User: The target is a DUF2017 family protein from Microbacterium, possibly just one domain of it, and the binder is a 94-residue minibinder.

Target sequence: MELAEGEADYLTELLEQYRELVVSAPHHDPAVARLSPDAYPDDAEASAEFRRLTSDEVSERRFADLDVVLDLLRSRPSTASPGTPVTLRLDPVGQSAWLRALAGLRLVLATRIGIDDENPEAPGDPRYDVYEWLGYRQEMLLRSLEA

Starting binder: MSKKEKIAVIKPFVKFFKQIAEEIAEEIDDDDDDDDDSKVKQFKKESILTGMLELVDLSLDILEDDDDEEAEELKKELKSVKKQILKLMRKLLR

Predicted structure:
């Protein structure tokens, strides 16, 4: 994964904010609800039981994923020359952590923007550019796994 | 946390994962769907695929240390579904 130095810094800030959301997990936050999918769409009772059995593990994994991702970003060479792209080499654990972290962050941002209401483009909201940029980064990561 | 209880819950929805992935694949290939907003439809598919990816990966972790034939078969099916999910996510993101 290659990032410009400014992109790596900005992504670090976004992921730190997302990590704080995952840790605090306020029950009233619609972004937190969006992160909790139904395992059995046709059976609400089974879906609730599955969530009850697995919700701690899902939350722990999101937290662990963010630790992996942030450690990779923070440990990048600090002596790299200005203007040099940041290259992150990902093993299978890092690849999965990045995929889940980017996807979750993008869902939270989309929820904050209100993508599923009357203003799907939210003209003038600078977070739409960030939402599309995160999608580009996800697509690049997914493309690199097919090589 | 009971591995056997979690396996019993995981096992029946592997089939649902496959069905949902096929439905999303058909919806992506169907560009003549002339509903109101393609961004809203794309977000819904991304949300579903993101949730499926998390649950598939969690299911694989839960089954990782289980050597029983049933668990091995479930892991093979989950890995196949994961590849399909990742492929569909890439198609959506353009």
């Amino acid at each position: 994964m290659e990032l410009a130095e400014g992109e790596a810094d900005y992504l670090t800030e976004l992921l730190e904010q997302y990590r704080e959301l995952v840790v605090s997990a306020p029950h009233h936050d619609p972004a937190v609800a969006r992160l909790s999918p139904d395992a059995y769409p046709d059976d609400a009772e089974a879906s609730a039981e599955f969530r009850r059995l697995t919700s701690d593990e899902v939350s722990e994994r999101r937290f662990a994923d963010l630790d992996v991702v942030l450690d990779l970003l923070r440990s990048r060479p600090s002596t790299a020359s200005p203007g040099t792209p940041v290259t992150l080499r990902l093993d299978p654990v890092g690849q999965s952590a990045w995929l889940r972290a980017l996807a979750g962050l993008r869902l939270v941002l989309a929820t904050r923007i209100g993508i599923d209401d009357e203003n799907p483009e939210a003209p003038g909201d600078p977070r739409y550019d960030v939402y599309e940029w995160l999608g580009y980064r996800q697509e690049m990561l997914l493309r690199s796994l097919e090589a | 946390m009971s591995k056997k209880e979690k396996i019993a819950v995981i096992k029946p929805f592997v089939k649902f994962f496959k069905q949902i992935a096929e439905e999303i694949a058909e919806e992506i290939d169907d560009d003549d769907d002339d509903d109101d907003d393609s961004k809203v439809k794309q977000f819904k598919k991304e949300s579903i695929l993101t949730g499926m990816l998390e649950l598939v990966d969690l299911s694989l972790d839960i089954l990782e240390d289980d050597d029983d034939e049933e668990a091995e078969e479930l892991k093979k099916e989950l890995k196949s579904v994961k590849k399909q999910i990742l492929k569909l996510m890439r198609k959506l993101l353009r």

What is the site like?

Advisor: It is mostly helical, mixing greasy patches with charged residues. Binder helix 1 lies against the target's Y40, F50 and L53. Helix 2 covers the target's A103, L107, A110 and I115 and forms salt bridges with its R61, R62, R100 and R106. Helix 3 meets the target around E139 and L142.

Structures and outcomes here are computed, not measured, with each effect resting on how a prediction model scores the interface. Every round is compared with the parent, the best design so far.

User: Round 1 makes V9L and L55F in the binder. What happens?

Advisor: Predicted affinity is about the same, so the parent stays. Residue 9, in helix 1, still touches the target's L53, and residue 55, in helix 2, the target's F50. Both side chains grow without finding new partners.

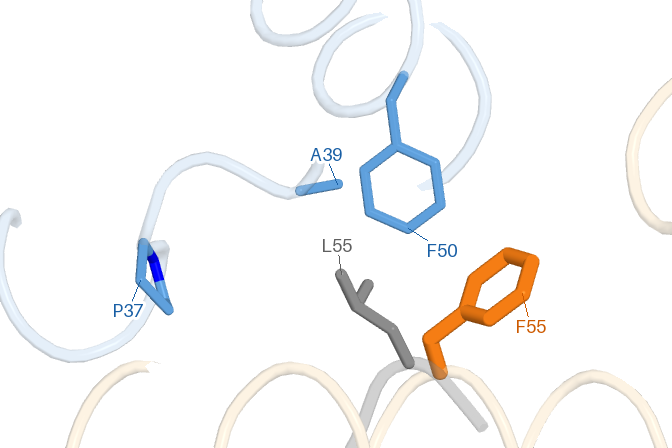
L55F is shown with target P37, A39 and F50, with the old side chain gray, the new one orange and target residues blue. Only one of the repeated predictions is pictured each time, with dashes for its possible hydrogen bonds; some don't hold up in repeat predictions, and the text doesn't count them.

User: Round 2 pairs V9I with D37E.

Advisor: The score is level, and neither is kept. I9 lies against the target's L53 as valine does. Binder residue 37 sits in a loop and makes no lasting target contact with either acidic side chain.

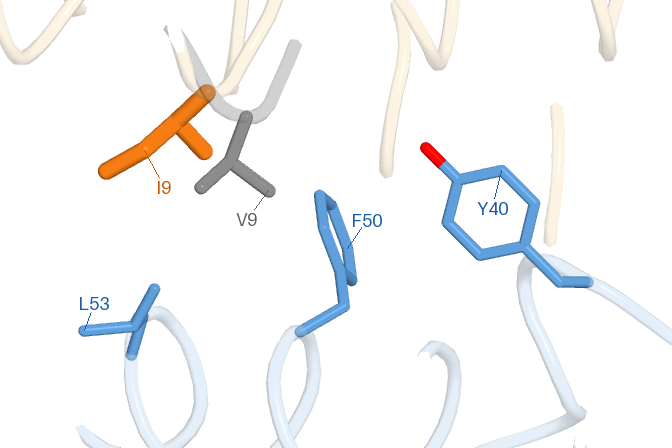
V9I is shown with target Y40, F50 and L53.

User: What about K6R and L58F in round 3?

Advisor: This is another tie, leaving the parent in place. Neither lysine nor arginine at helix 1 position 6 holds a steady contact. F58, in helix 2, meets the same target residues as leucine, T54 and E57, polar partners that probably offer a ring little extra.

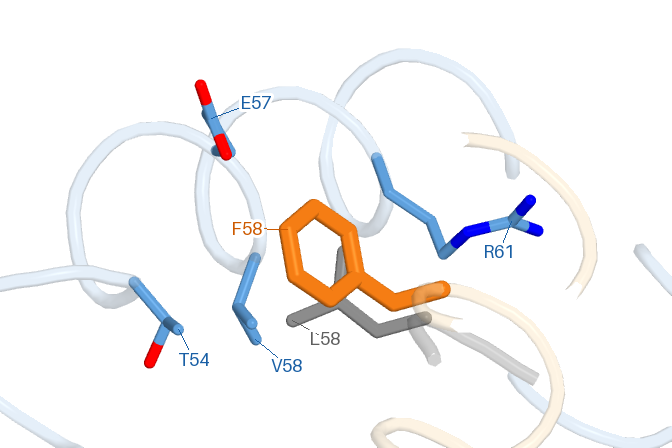
L58F is shown with target T54, E57, V58 and R61.

User: Round 4 tries V9I alone.

Advisor: Predicted affinity barely moves, and valine stays. Isoleucine now reaches the target's F50 as well as L53, while binder R90 loses its salt bridge to target E139. The extra methyl group brings no net benefit.

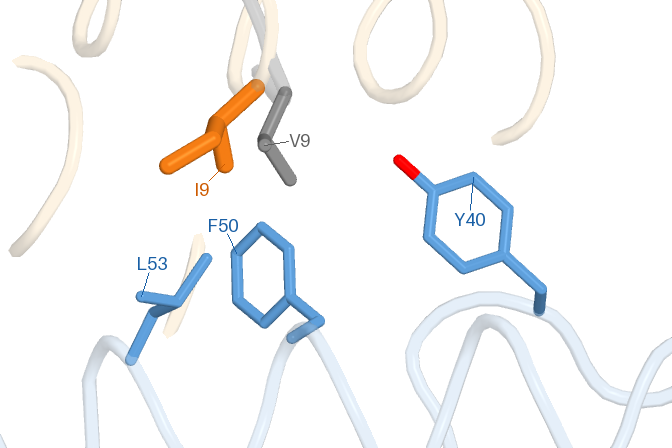
V9I is shown with target Y40, F50 and L53.

User: Round 5 combines K39L and L55A.

Advisor: The pair is neither superior nor inferior by the score, and is dropped. Early in helix 2, K39 only grazes the target's I115, whereas leucine rests on I115 and Y128. A55 still reaches the target's F50. Position 55 seems tolerant of size, though a gain and a loss could be cancelling here.

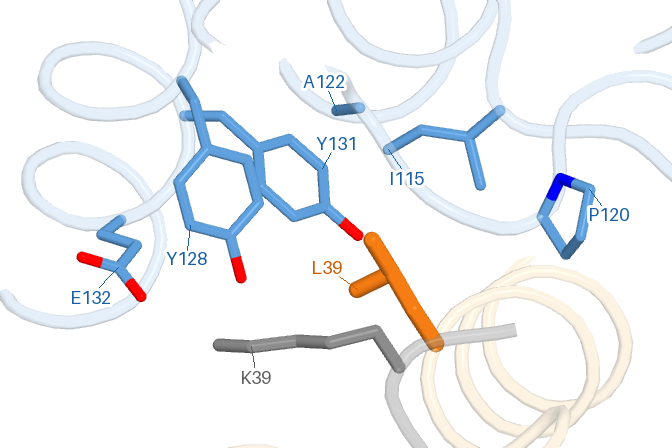
K39L is shown with target I115, P120, A122, Y128, Y131 and E132.

User: And R90K in round 6?

Advisor: The parent stands, with no real change in predicted affinity. In helix 3, arginine forms salt bridges with the target's E139 and E146 but lies near its positive R143. Lysine keeps only L142 and the E146 bridge. Losing an attraction and a repulsion together may even out.

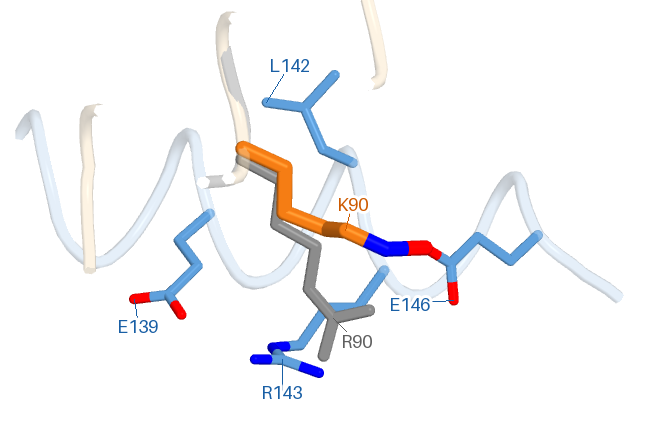
R90K is shown with target E139, L142, R143 and E146.

User: Round 7 brings F43V and I48M.

Advisor: Predicted affinity is higher, and this becomes the parent. Both lie in helix 2. Valine keeps phenylalanine's contacts with the target's R34, A110 and I115 but gives up L107 and D116. M48 reaches the target's P37, where isoleucine has no steady partner. A smaller residue 43 may let the helix settle better, but either substitution could be responsible.

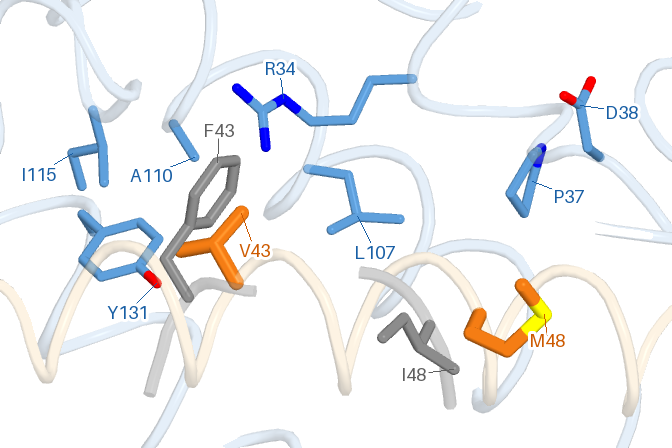
F43V and I48M are shown with target R34, P37, D38, L107, A110, I115 and Y131.

User: Round 8 makes F16S and V40L.

Advisor: The design is superior by the score, and both carry forward. In helix 1, F16 lies on the target's Y40 and P41; serine keeps Y40 and hydrogen-bonds to the backbone of target A39. In helix 2, L40 retains valine's contacts with target I115, D116 and P120, adding D117 and a backbone-to-backbone hydrogen bond with P120. Binder F13 also gains a backbone hydrogen bond to target Y40. A closer fit to both target loops is plausible, though the credit cannot be divided.

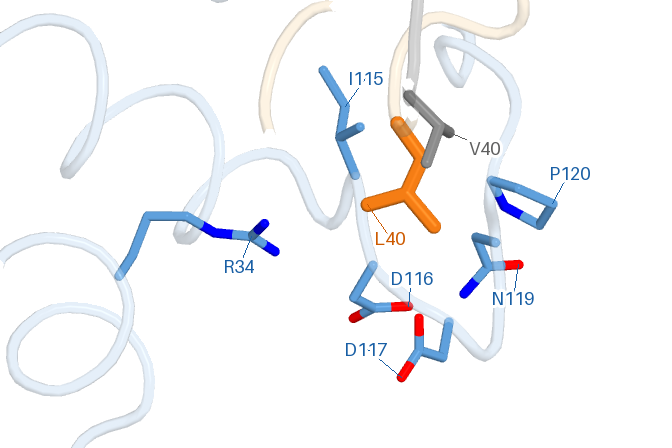
V40L is shown with target R34, I115, D116, D117, N119 and P120.

User: What do V9L and L86V do in round 9?

Advisor: They leave predicted affinity about where it is, and are not kept. Residue 9 touches the target's F50 before and after, and residue 86, in helix 3, stays on the target's L142. These conservative aliphatic swaps preserve the same greasy contacts.

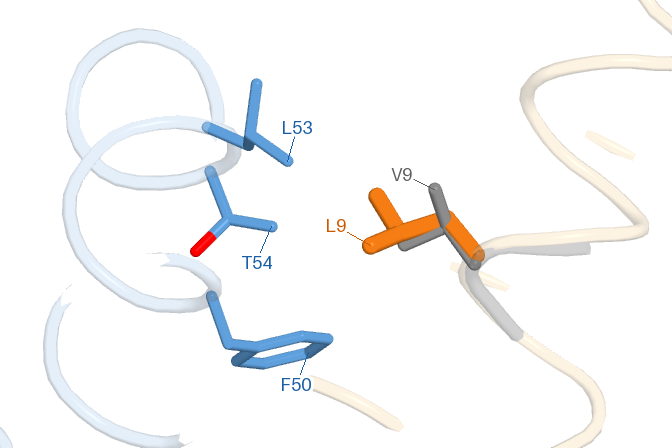
V9L is shown with target F50, L53 and T54.

User: Round 10 introduces E46K and S47K.

Advisor: Predicted affinity is much lower, so the parent stays. In helix 2, E46 forms a salt bridge with the target's R106, while K46 has no stable partner. S47 touches the target's R34 and L107 and hydrogen-bonds to the R34 backbone; lysine keeps only L107. Two positive charges near target arginines, along with the lost hydrogen bond, are likely costs, but their shares are unknown.

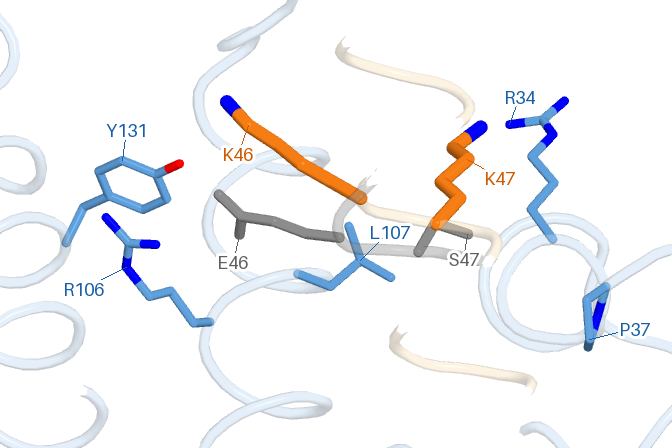
S47K and E46K are shown with target R34, P37, R106, L107 and Y131.

User: How does S2N fare in round 11?

Advisor: It ties with the parent and is set aside. Neither small polar residue engages the target from this loop at the binder's N-terminus.

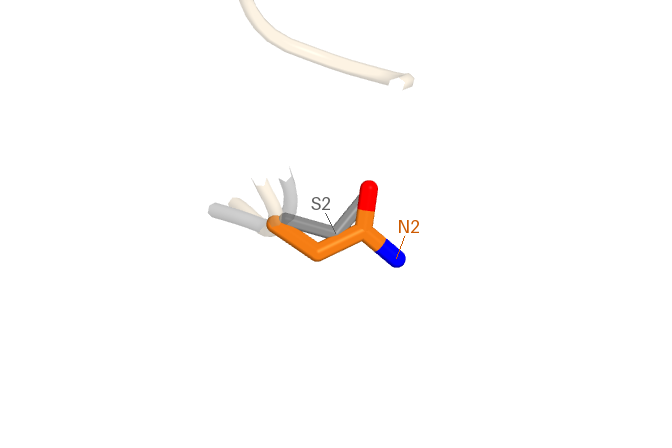
S2N is shown with no target residue close enough to be drawn.

User: Round 12 has E46F and E54W.

Advisor: By the score this is inferior, and the parent is retained. F46 trades the salt bridge with target R106 for contacts with A103, L107 and Q138. W54, also in helix 2, loses the bridge with target R62 and lies against L35, R62, R100 and G104. The added packing apparently fails to repay the lost charge pairs, or the rings fit poorly.

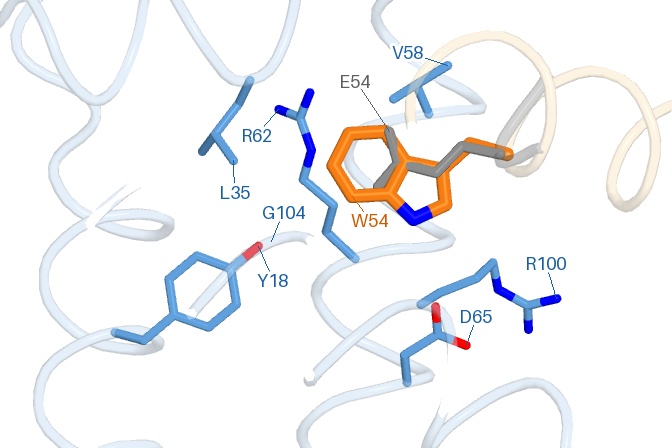
E54W is shown with target Y18, L35, V58, R62, D65, R100 and G104.

User: Round 13 makes S47W and K87N.

Advisor: Predicted affinity is lower, and both are discarded. Tryptophan still touches the target's R34 and L107 but lacks serine's hydrogen bond to the R34 backbone. Nearby, binder V43 loses target R34 and A110, and binder L40 loses target I115, as though the ring props the helix away. Residue 87, in helix 3, has no steady contact either way, making S47W the likelier cause.

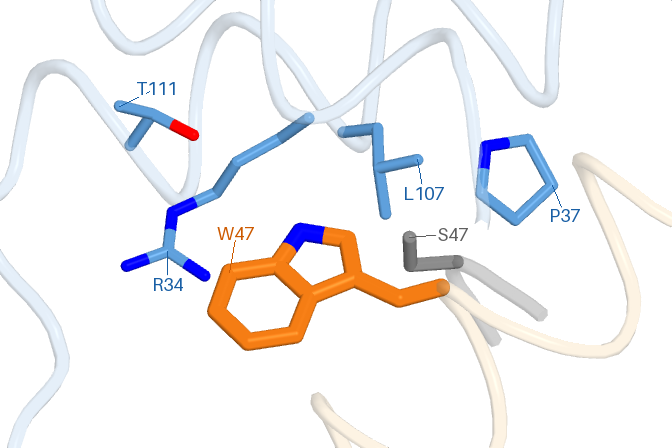
S47W is shown with target R34, P37, L107 and T111.

User: What about F13A in round 14?

Advisor: This substitution is superior by the score and gives a new parent. In helix 1, alanine keeps both the backbone hydrogen bond to target Y40 and the contact with target F50. Binder D57 gains a backbone hydrogen bond to target R61. The contacts hardly explain the gain; perhaps the ring is more bulk than this spot comfortably holds.

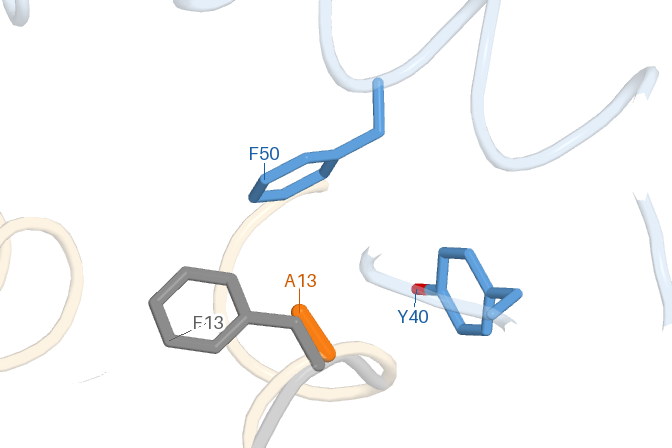
F13A is shown with target Y40 and F50.

User: Round 15 reverses a charge with K39E.

Advisor: Predicted affinity is essentially unchanged, so lysine stays. Glutamate loses the salt bridge to the target's E132 but keeps the contacts with its I115, E121 and Y128, including hydrogen bonds to Y128 and the P120 backbone. Charge seems to matter little here.

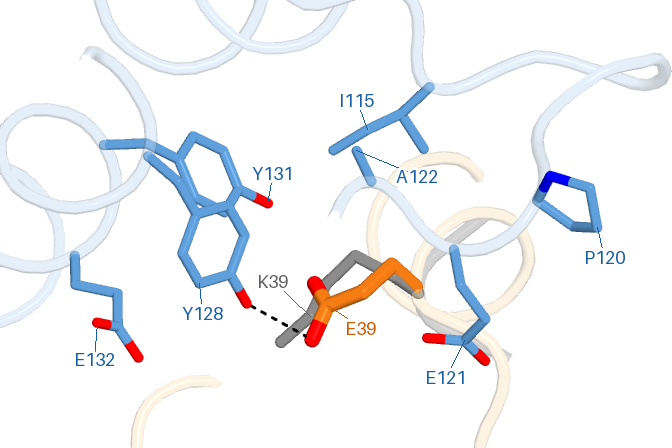
K39E is shown with target I115, P120, E121, A122, Y128, Y131 and E132.

User: Round 16 pairs A13S with I20M.

Advisor: The result is inferior by the score, and the parent holds. S13 keeps alanine's contacts with the target's Y40 and F50. M20, also in helix 1, adds target A39 to isoleucine's contact with P41. No lost contact accounts for the drop, though a hydroxyl may suit the aromatic patch less than a plain methyl.

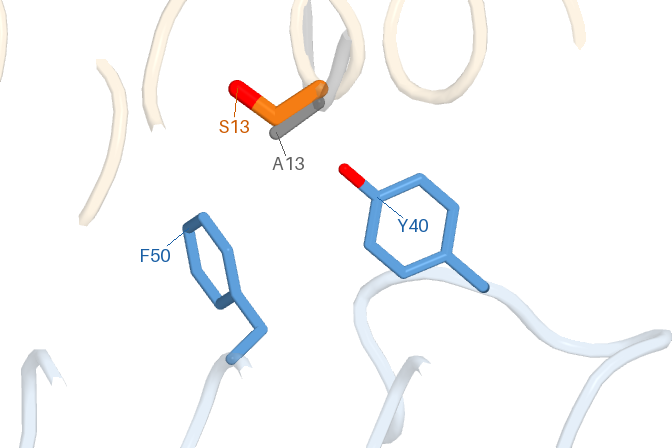
A13S is shown with target Y40 and F50.

User: Round 17 makes E46M and G51Y.

Advisor: Predicted affinity is higher, and both are kept. M46 gives up the salt bridge with target R106 and rests on the hydrophobic L107. In helix 2, G51 merely brushes the target's L35 and P37, while tyrosine lies against S36, P37 and F50, probably filling space that glycine leaves empty. Neither is tested alone, but the R106 bridge is evidently dispensable in this combination.

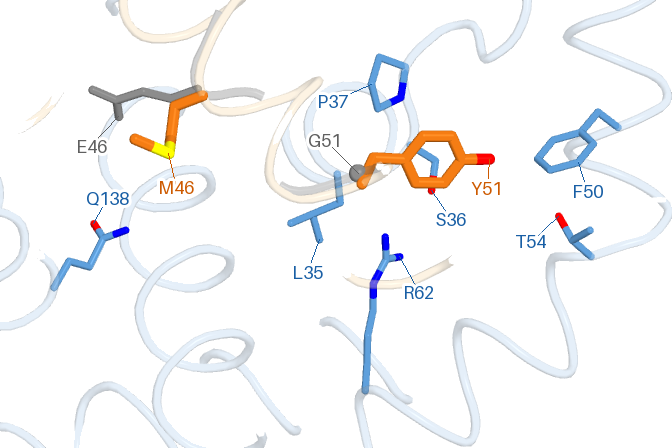
G51Y and E46M are shown with target L35, S36, P37, F50, T54, R62 and Q138.

User: Which design is best overall?

Advisor: The round 17 design, carrying F13A, F16S, V40L, F43V, E46M, I48M and G51Y. It is far superior to the start by the score, and its interface is confidently predicted, though real binding is unknown.

Final binder: MSKKEKIAVIKPAVKSFKQIAEEIAEEIDDDDDDDDDSKLKQVKKMSMLTYMLELVDLSLDILEDDDDEEAEELKKELKSVKKQILKLMRKLLR

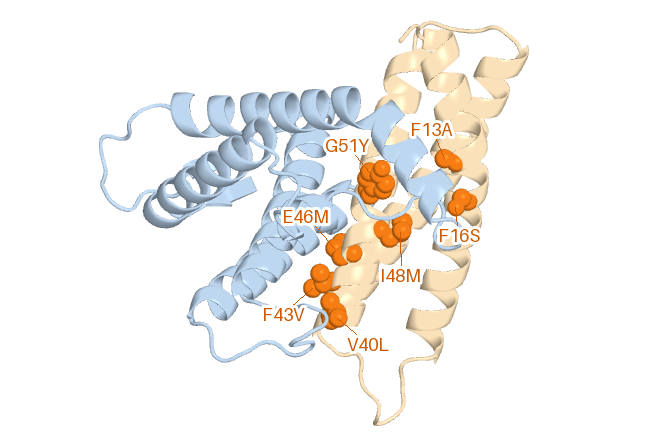
The whole final complex is shown with the target pale blue, the binder pale orange and side chains that differ from the start as orange spheres.

User: So what does this target want from a binder?

Advisor: The predictions favor small side chains where helix 1 meets the target's A39, Y40 and F50: alanine at binder position 13 and a hydrogen-bonding serine at 16. Along helix 2, they favor leucine at 40 against the target's I115 to P120 loop, compact valine at 43, methionines at 46 and 48 on target L107 and P37, and tyrosine at 51 beside target P37 and F50. Apart from alanine 13, these preferences come from paired substitutions.

They also favor keeping binder S47, bonded to the target's R34 backbone, and E54, paired with target R62. Binder D57 and D61 pair with target R100 and R61, while L86, R90 and L93 cover the target helix around L142, though the rounds do not establish that these are needed. Binder positions 9, 39 and 55 appear tolerant.

The predictions disfavor lysines together at 46 and 47 most strongly. A bulky residue at 47, aromatic rings together at 46 and 54, and serine 13 combined with methionine 20 also look best avoided.